# Trial by Trial: Fitting a Nanobody to a Nucleotidyltransferase Domain

Target, a nucleotidyltransferase domain-containing protein from Thermodesulfobacteriota: MVSFEEVRRRLSPVWEAFPEVKFAYLFGSQASGQAGPLSDIDLAVYLEPYSHRRFLELYAACLRALKRDKMDLVVLNRAENLILLENIIREGKLLLERDRGARFEFEVETLHLALDFREMRRRILGR

Binder, the starting nanobody: QVQLVESGGGLVQAGGSLRLSCAASGRTSSIYVNGWFRQAPGKEREIVGAIHSYLDREYYADSVRGRVTISRDYAQNTVYLQMNSLKPEDTAVYYCAARDRGRYSGGPSVDKADYWGQGTQVTVSS

Residues are numbered sequentially along each chain. The nanobody sits on a largely helical surface of the target, and its second binding loop, CDR2, supplies much of the starting contact. There, the binder's R57 forms a salt bridge with the target's E107, Y59 lies over R100, G101 and F104, A50 touches F104, and H52 meets V108. From CDR1, Y32 reaches V108 and H112. From CDR3, P108 sits against E105. The neighboring framework also takes part: D62 pairs with the target's R100, Y60 gives that residue a backbone hydrogen bond, and R65 lies close to it despite having the same charge.

All structures and outcomes here were computed, not measured in a laboratory, so whether any of these designs really binds is unknown. Each trial changed the best design so far, called the template, and a variant became the new template only if its predicted binding improved.

## Trial 1: R57Q

This mutation replaced the arginine at position 57, in CDR2, with glutamine. Predicted binding was reduced, and the template stayed as it was. In the template, R57 formed a salt bridge with the target's E107. With Q57, the model gave no placement trustworthy enough to read contacts from. A likely reason is charge: glutamine is polar but neutral, so it cannot form a salt bridge with a glutamate.

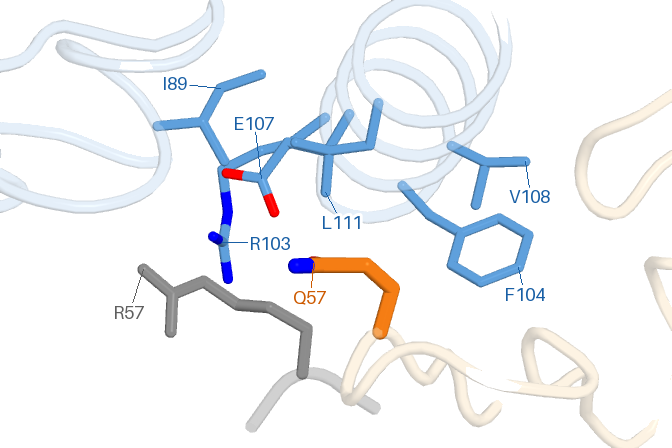
Close-up of R57Q, with the old side chain in gray, the new one in orange and target residues, including I89, F104 and E107, in blue. Throughout, dashed lines are the polar contacts of just the one model drawn; a bond that most other predictions lack is treated as absent in the text.

## Trial 2: Y54N + R57P

Two CDR2 positions changed together here: tyrosine 54 became asparagine, and arginine 57 became proline. The pair reduced predicted binding, so neither mutation was kept. Y54 had no lasting contact with the target in the template, whereas R57 held the salt bridge to E107. The variant's pose was too uncertain to show what replaced them. Proline carries no charge to offer E107, which may have contributed, but the two mutations were never separated.

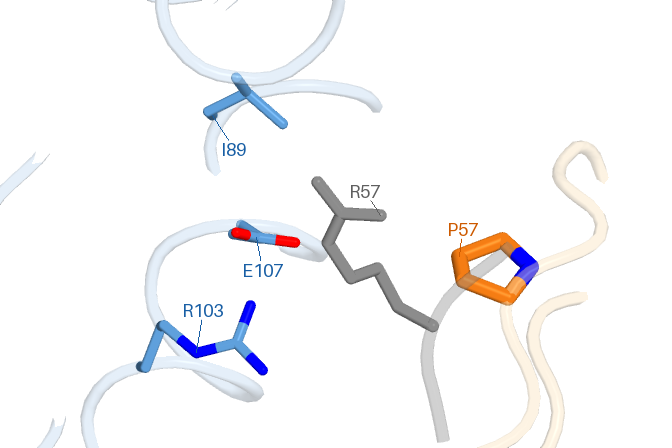
Close-up of R57P, with the target's I89, R103 and E107.

## Trial 3: Y59R

At position 59, near the end of CDR2, tyrosine was replaced by arginine. Predicted binding was again reduced, and the template was retained. Y59 had rested against the target's R100, G101 and F104, a patch that combines a positive charge with an aromatic ring. No reliable pose emerged for R59. The probable difficulty is that a second arginine brings like charge toward R100, while the tyrosine it replaced was neutral and aromatic.

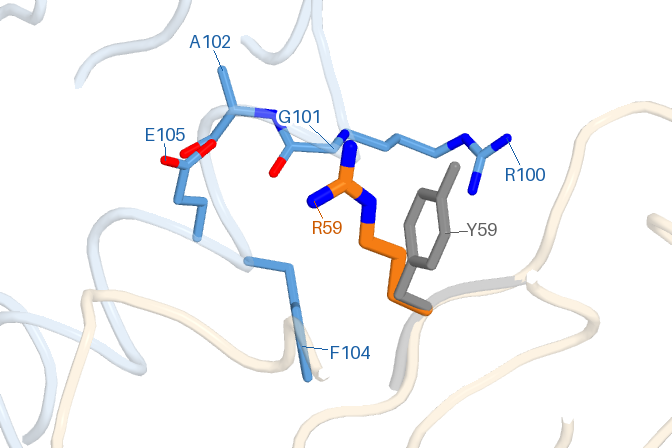
Close-up of Y59R, the variant laid onto the earlier design's pose, with the target's R100, G101 and F104.

## Trial 4: A50L + Y59K

This trial joined a larger nonpolar side chain at position 50 to a lysine at position 59, both in CDR2. Predicted binding was reduced, and both mutations were dropped. In the template, A50 and Y59 each touched the target's F104, and Y59 also covered R100 and G101. The model did not place the variant with confidence. Lysine, like arginine, would bring positive charge toward R100, a plausible cause, although the effect of A50L cannot be told apart from it.

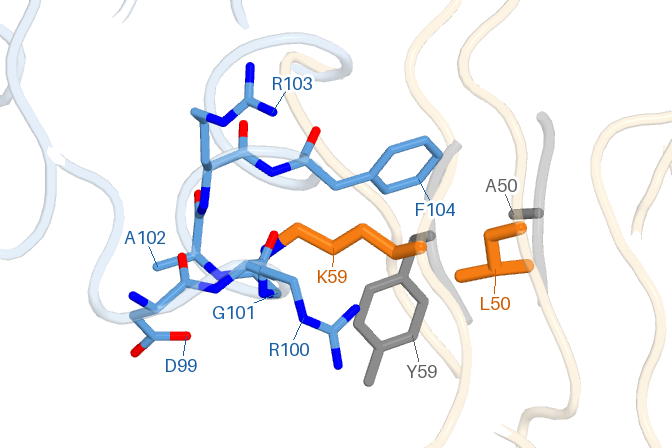
Close-up of Y59K and A50L, the variant laid onto the earlier design's pose, with the target's R100, G101 and F104.

## Trial 5: L55Y

Here leucine 55, in the middle of CDR2, became tyrosine. Predicted binding was improved, and L55Y was carried into the template. The leucine had made only glancing contact with the target's R90 and E107. The tyrosine settled against L111, and elsewhere the binder's R99, in CDR3, gained a salt bridge with E109. The larger aromatic side chain probably helped by giving L111 more nonpolar surface to meet.

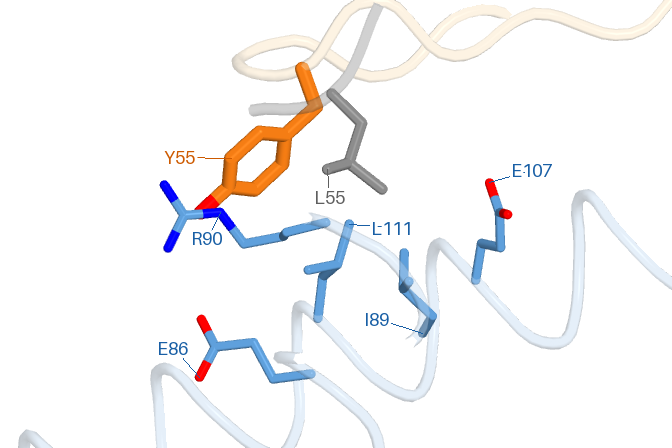
Close-up of L55Y, with the target's R90, E107 and L111.

## Trial 6: H52Y + G107F

Working from the template with Y55, this trial changed histidine 52 in CDR2 to tyrosine and glycine 107 in CDR3 to phenylalanine. Together they improved predicted binding, and both were carried forward. H52 had touched only V108. Y52 kept that contact, added L111 and H112, and made hydrogen bonds to both the backbone and the side chain of H112. F107 supplied a backbone hydrogen bond to E105, where G107 had made no steady contact.

Nearby, the binder's Y32 gained contact with V108 and Y54 reached H112 and L115, while V33 lost its contact with V108. Tyrosine's mix of aromatic surface and polar hydroxyl plausibly suits this patch, but the share owed to each mutation is unknown.

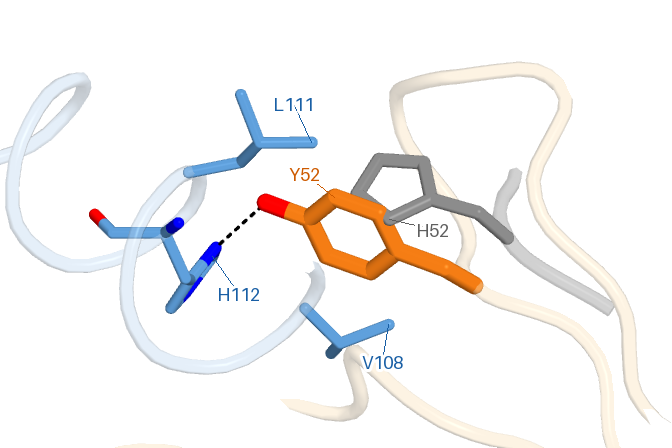
Close-up of H52Y, with the target's V108, L111 and H112.

## Trial 7: Y104F

This mutation removed a single hydroxyl group, turning tyrosine 104 in CDR3 into phenylalanine. Predicted binding was essentially unchanged, so the template stayed in place. Y104 had only brushed the target's E109, and F104 of the binder made no steady contact at all. Meanwhile, the binder's V110 gained a contact with G101. The simplest inference is that the lost hydroxyl had been doing little at this interface.

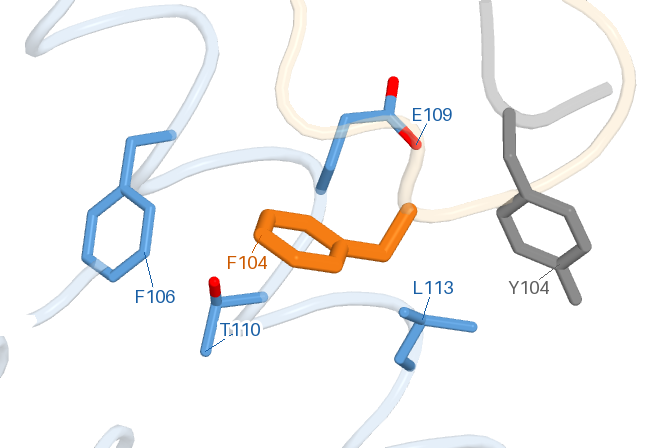
Close-up of Y104F, the old binder laid onto the new pose, with the target's F106, E109 and L113.

## Trial 8: Y32V + Y54F + Y55N

Three tyrosines changed at once: Y32 in CDR1 to valine, Y54 in CDR2 to phenylalanine, and Y55 in CDR2 to asparagine. Predicted binding was greatly reduced, and the template kept all three tyrosines. Y32 had been touching V108, E109 and H112, with a hydrogen bond to E109. Y54 lay against H112 and L115, and Y55 against R90 and L111, with a hydrogen bond to R118.

None of the replacements could be placed dependably. Losing aromatic surface at positions 32 and 55 may well have hurt, though the trial cannot say which mutation mattered most.

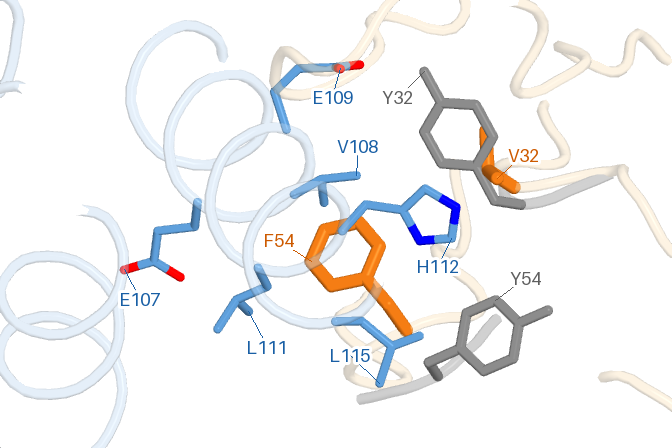
Close-up of Y54F and Y32V, the variant laid onto the earlier design's pose, with the target's V108, E109, H112 and L115.

## Trial 9: Y55K + E58G + R99I

In this trial, Y55 became lysine and E58 became glycine, both in CDR2, while R99 in CDR3 became isoleucine. The combination greatly reduced predicted binding and was discarded. Y55 had met R90, L111 and R118, E58 had merely grazed F104, and R99 had formed salt bridges with E105 and E109. The variant's own contacts were too uncertain to interpret. Charge offers a reasonable explanation: K55 would face two target arginines, and I99 cannot pair with the glutamates. The separate contributions remain unresolved.

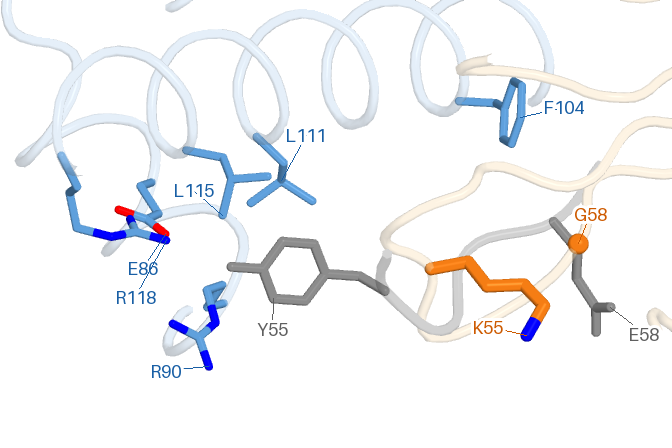
Close-up of Y55K and E58G, the variant laid onto the earlier design's pose, with the target's R90, F104, L111 and R118.

## Trial 10: Y54P + D100I + R101P

One CDR2 mutation, Y54P, was combined with two in CDR3, D100I and R101P. Predicted binding was improved, and all three joined the template. Y54 gave up its contacts with the target's H112 and L115, and P54 made no steady ones. I100, like D100 before it, had no steady contact. P101, however, touched H112, which R101 had not.

Other CDR3 residues also gained contacts: F107 with F106, P108 with E109, and V110 with G101. These gains may outweigh what Y54 lost, but the contacts do not show which mutation was responsible.

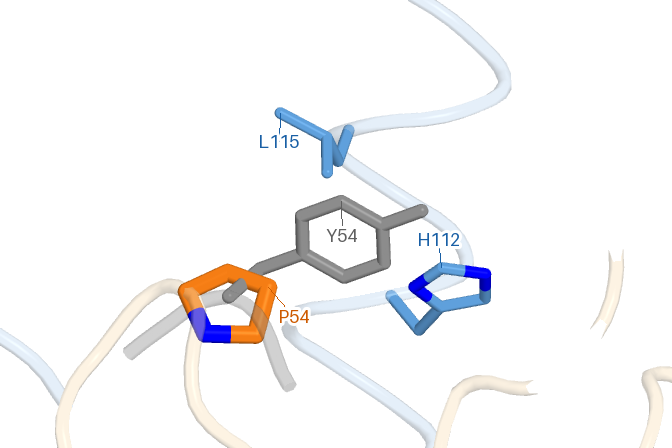
Close-up of Y54P, with the target's H112 and L115.

## Trial 11: Y55L + P108R + V110N

From this updated template, Y55 in CDR2 went to leucine, while in CDR3 P108 went to arginine and V110 to asparagine. Predicted binding was greatly reduced, and the template was left alone. L55 still reached R90 and L111 but lost the hydrogen bond to R118. R108 no longer held the contact with E109 that P108 had made. N110 only skimmed E105, losing V110's contact with G101 and its backbone hydrogen bond to E105.

Y52 gained F104 but lost its hydrogen bond to the backbone of H112, and R57 lost L111. Leucine has no hydroxyl to bond with R118, which may be part of the cause, alongside the CDR3 losses.

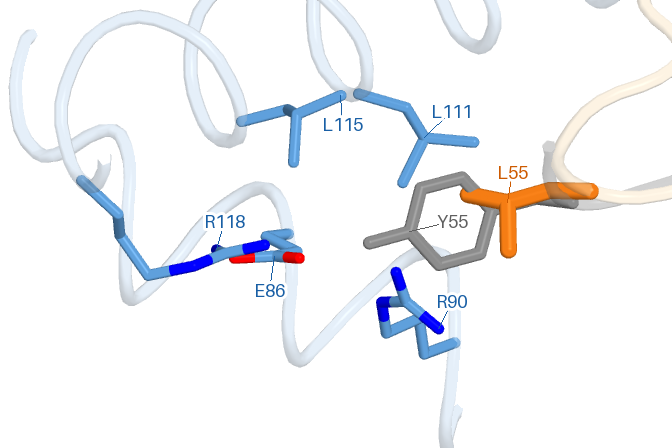
Close-up of Y55L, with the target's R90, L111 and R118.

## Trial 12: S53T + P108L

This pair made serine 53 in CDR2 a threonine and proline 108 in CDR3 a leucine. Predicted binding was greatly reduced, and the template kept S53 and P108. Position 53 had no steady contact before or after. L108 actually reached more of the target than P108 had, touching G101, F104 and E105 and adding a backbone hydrogen bond to E105, in place of P108's contact with E109.

Elsewhere, Y32 lost both its contact and its hydrogen bond with E109, and R57 lost L111. Those losses fit the direction of the result, but they do not clearly account for its size.

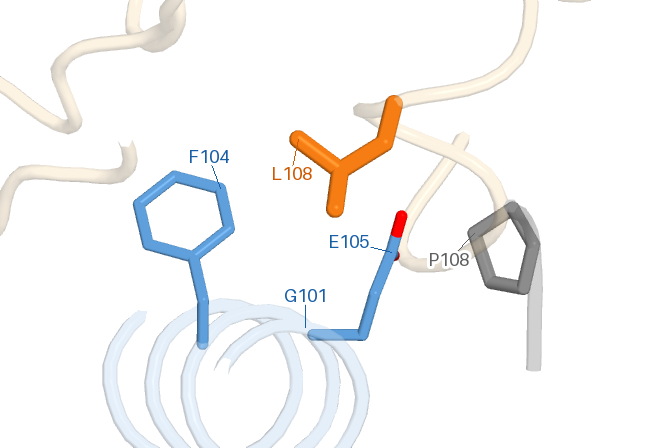
Close-up of P108L, the old binder laid onto the new pose, with the target's G101, F104 and E105.

## Trial 13: D56P + R57L + P108L

Two CDR2 mutations, D56P and R57L, were tried with P108L in CDR3. Predicted binding was reduced, and none of the three was adopted. In the template, R57 did several jobs: a salt bridge with E107, a hydrogen bond to the backbone of I89, and contact with F104 and L111. L57 touched F104, E107, V108 and L111, but as a nonpolar residue it could replace neither polar interaction, a likely part of the loss.

Position 56 had no steady contact either way. L108 exchanged E109 for G101, F104 and E105. P54 gained L115, while Y32 lost E109, R99 lost its salt bridge with E105, and F107 lost F106.

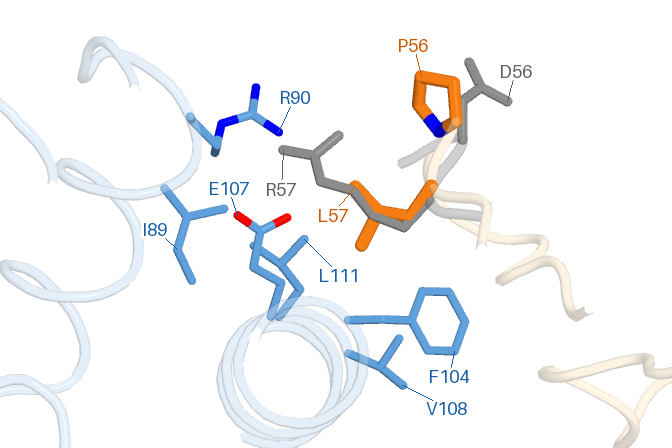
Close-up of R57L and D56P, with the target's I89, F104, E107 and L111.

## Trial 14: S29D + P108L

Here serine 29 in CDR1 became aspartate, again alongside P108L in CDR3. Predicted binding was reduced, so the template did not change. Neither S29 nor D29 made steady contact. L108 touched G101, F104 and E105 and added a backbone hydrogen bond to E105, but gave up E109.

There were gains at Y104, which met E109 and L113, and at F107, which made a backbone hydrogen bond to E105. Against these, R99 lost its salt bridge with E105, F107 lost F106, and V110 lost G101. Losing a pairing of opposite charges may have weighed heavily, though the mixed contacts do not settle the matter.

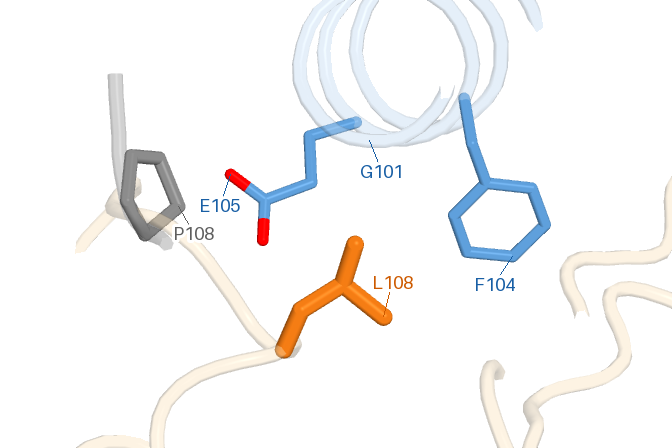
Close-up of P108L, the old binder laid onto the new pose, with the target's G101, F104 and E105.

## Trial 15: E58T + P108L

Glutamate 58 in CDR2 became threonine, and P108 in CDR3 became leucine. Predicted binding was greatly reduced, and both original residues stayed. E58 had made only slight contact with F104, while P108 had rested against E109. No dependable arrangement was found for the variant, so its contacts cannot explain the size of the drop or divide it between the two mutations.

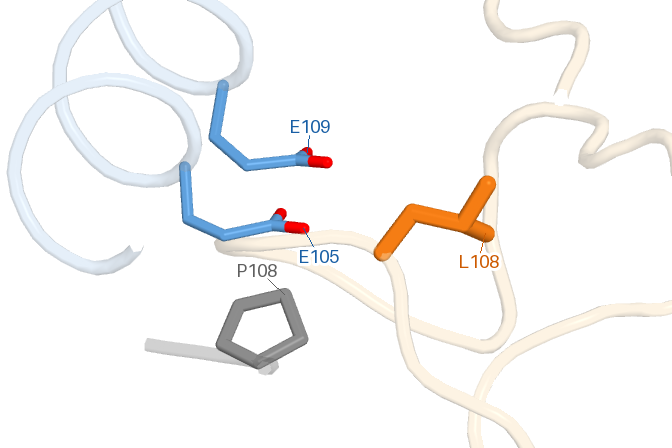
Close-up of P108L, the variant laid onto the earlier design's pose, with the target's E105 and E109.

## Trial 16: V33L + Y59V + V110S

This trial changed V33 in CDR1 to leucine, Y59 in CDR2 to valine, and V110 in CDR3 to serine. Predicted binding was greatly reduced, and the template was kept. V33 had only light contact with F104 and V108. Y59 covered R100, G101 and F104, while V110 touched G101 and E105 and made a backbone hydrogen bond to E105.

The variant could not be positioned with confidence. Valine is smaller than tyrosine and has no aromatic ring, so poorer cover over F104 is a fair guess, with the other two mutations possibly contributing.

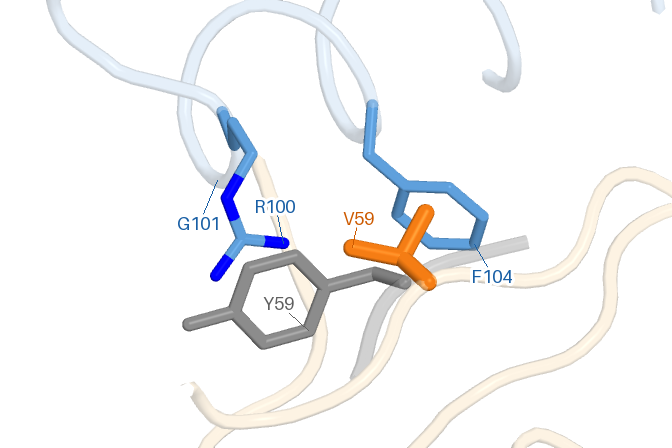
Close-up of Y59V, the variant laid onto the earlier design's pose, with the target's R100, G101 and F104.

## The final design

The best design was the template produced by trial 10. It carries H52Y, Y54P, L55Y, D100I, R101P and G107F, and its predicted binding is far better than the starting nanobody's. Confidence in its modelled interface is moderate.

Binder, the final nanobody: QVQLVESGGGLVQAGGSLRLSCAASGRTSSIYVNGWFRQAPGKEREIVGAIYSPYDREYYADSVRGRVTISRDYAQNTVYLQMNSLKPEDTAVYYCAARIPGRYSGFPSVDKADYWGQGTQVTVSS

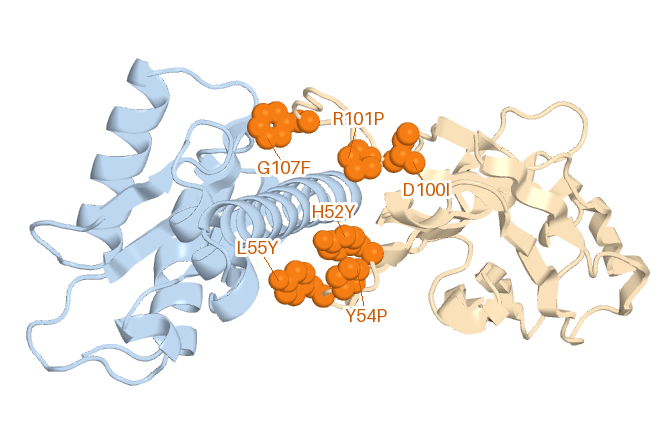
The whole final complex, with the target in pale blue, the binder in pale orange and the side chains that differ from the start as orange spheres.

## What this target wants from a binder

The predictions favor a CDR2 rich in tyrosine, anchored by one arginine. At position 55, tyrosine improved on leucine by itself and combines contact with L111 and a hydrogen bond to R118. Asparagine, lysine and leucine all fared worse there, though always in company. Tyrosine at 52 suits V108, L111 and H112, but it arrived together with G107F. Position 59 favors tyrosine over R100 and F104: arginine alone reduced predicted binding, as did combinations containing lysine or valine.

Arginine at 57 is best kept for E107. Glutamine alone was worse, and proline and leucine were worse in combinations. R99 appears to play a similar role toward E105 and E109, and Y32 contributes contact with E109, but neither was tested alone. The framework contacts with R100 were never tested.

In CDR3, proline at 108 is the safer choice, since every combination replacing it lost ground, even when leucine made more contacts. Valine at 110 also looks worth keeping, on less certain evidence. Position 104 tolerated the loss of its hydroxyl, and position 54 could give up its tyrosine within a successful combination.

Above all, the predictions advise against placing extra positive charge near R90, R100 and R118, removing the arginines that face the glutamates, or judging a mutation by its number of contacts alone.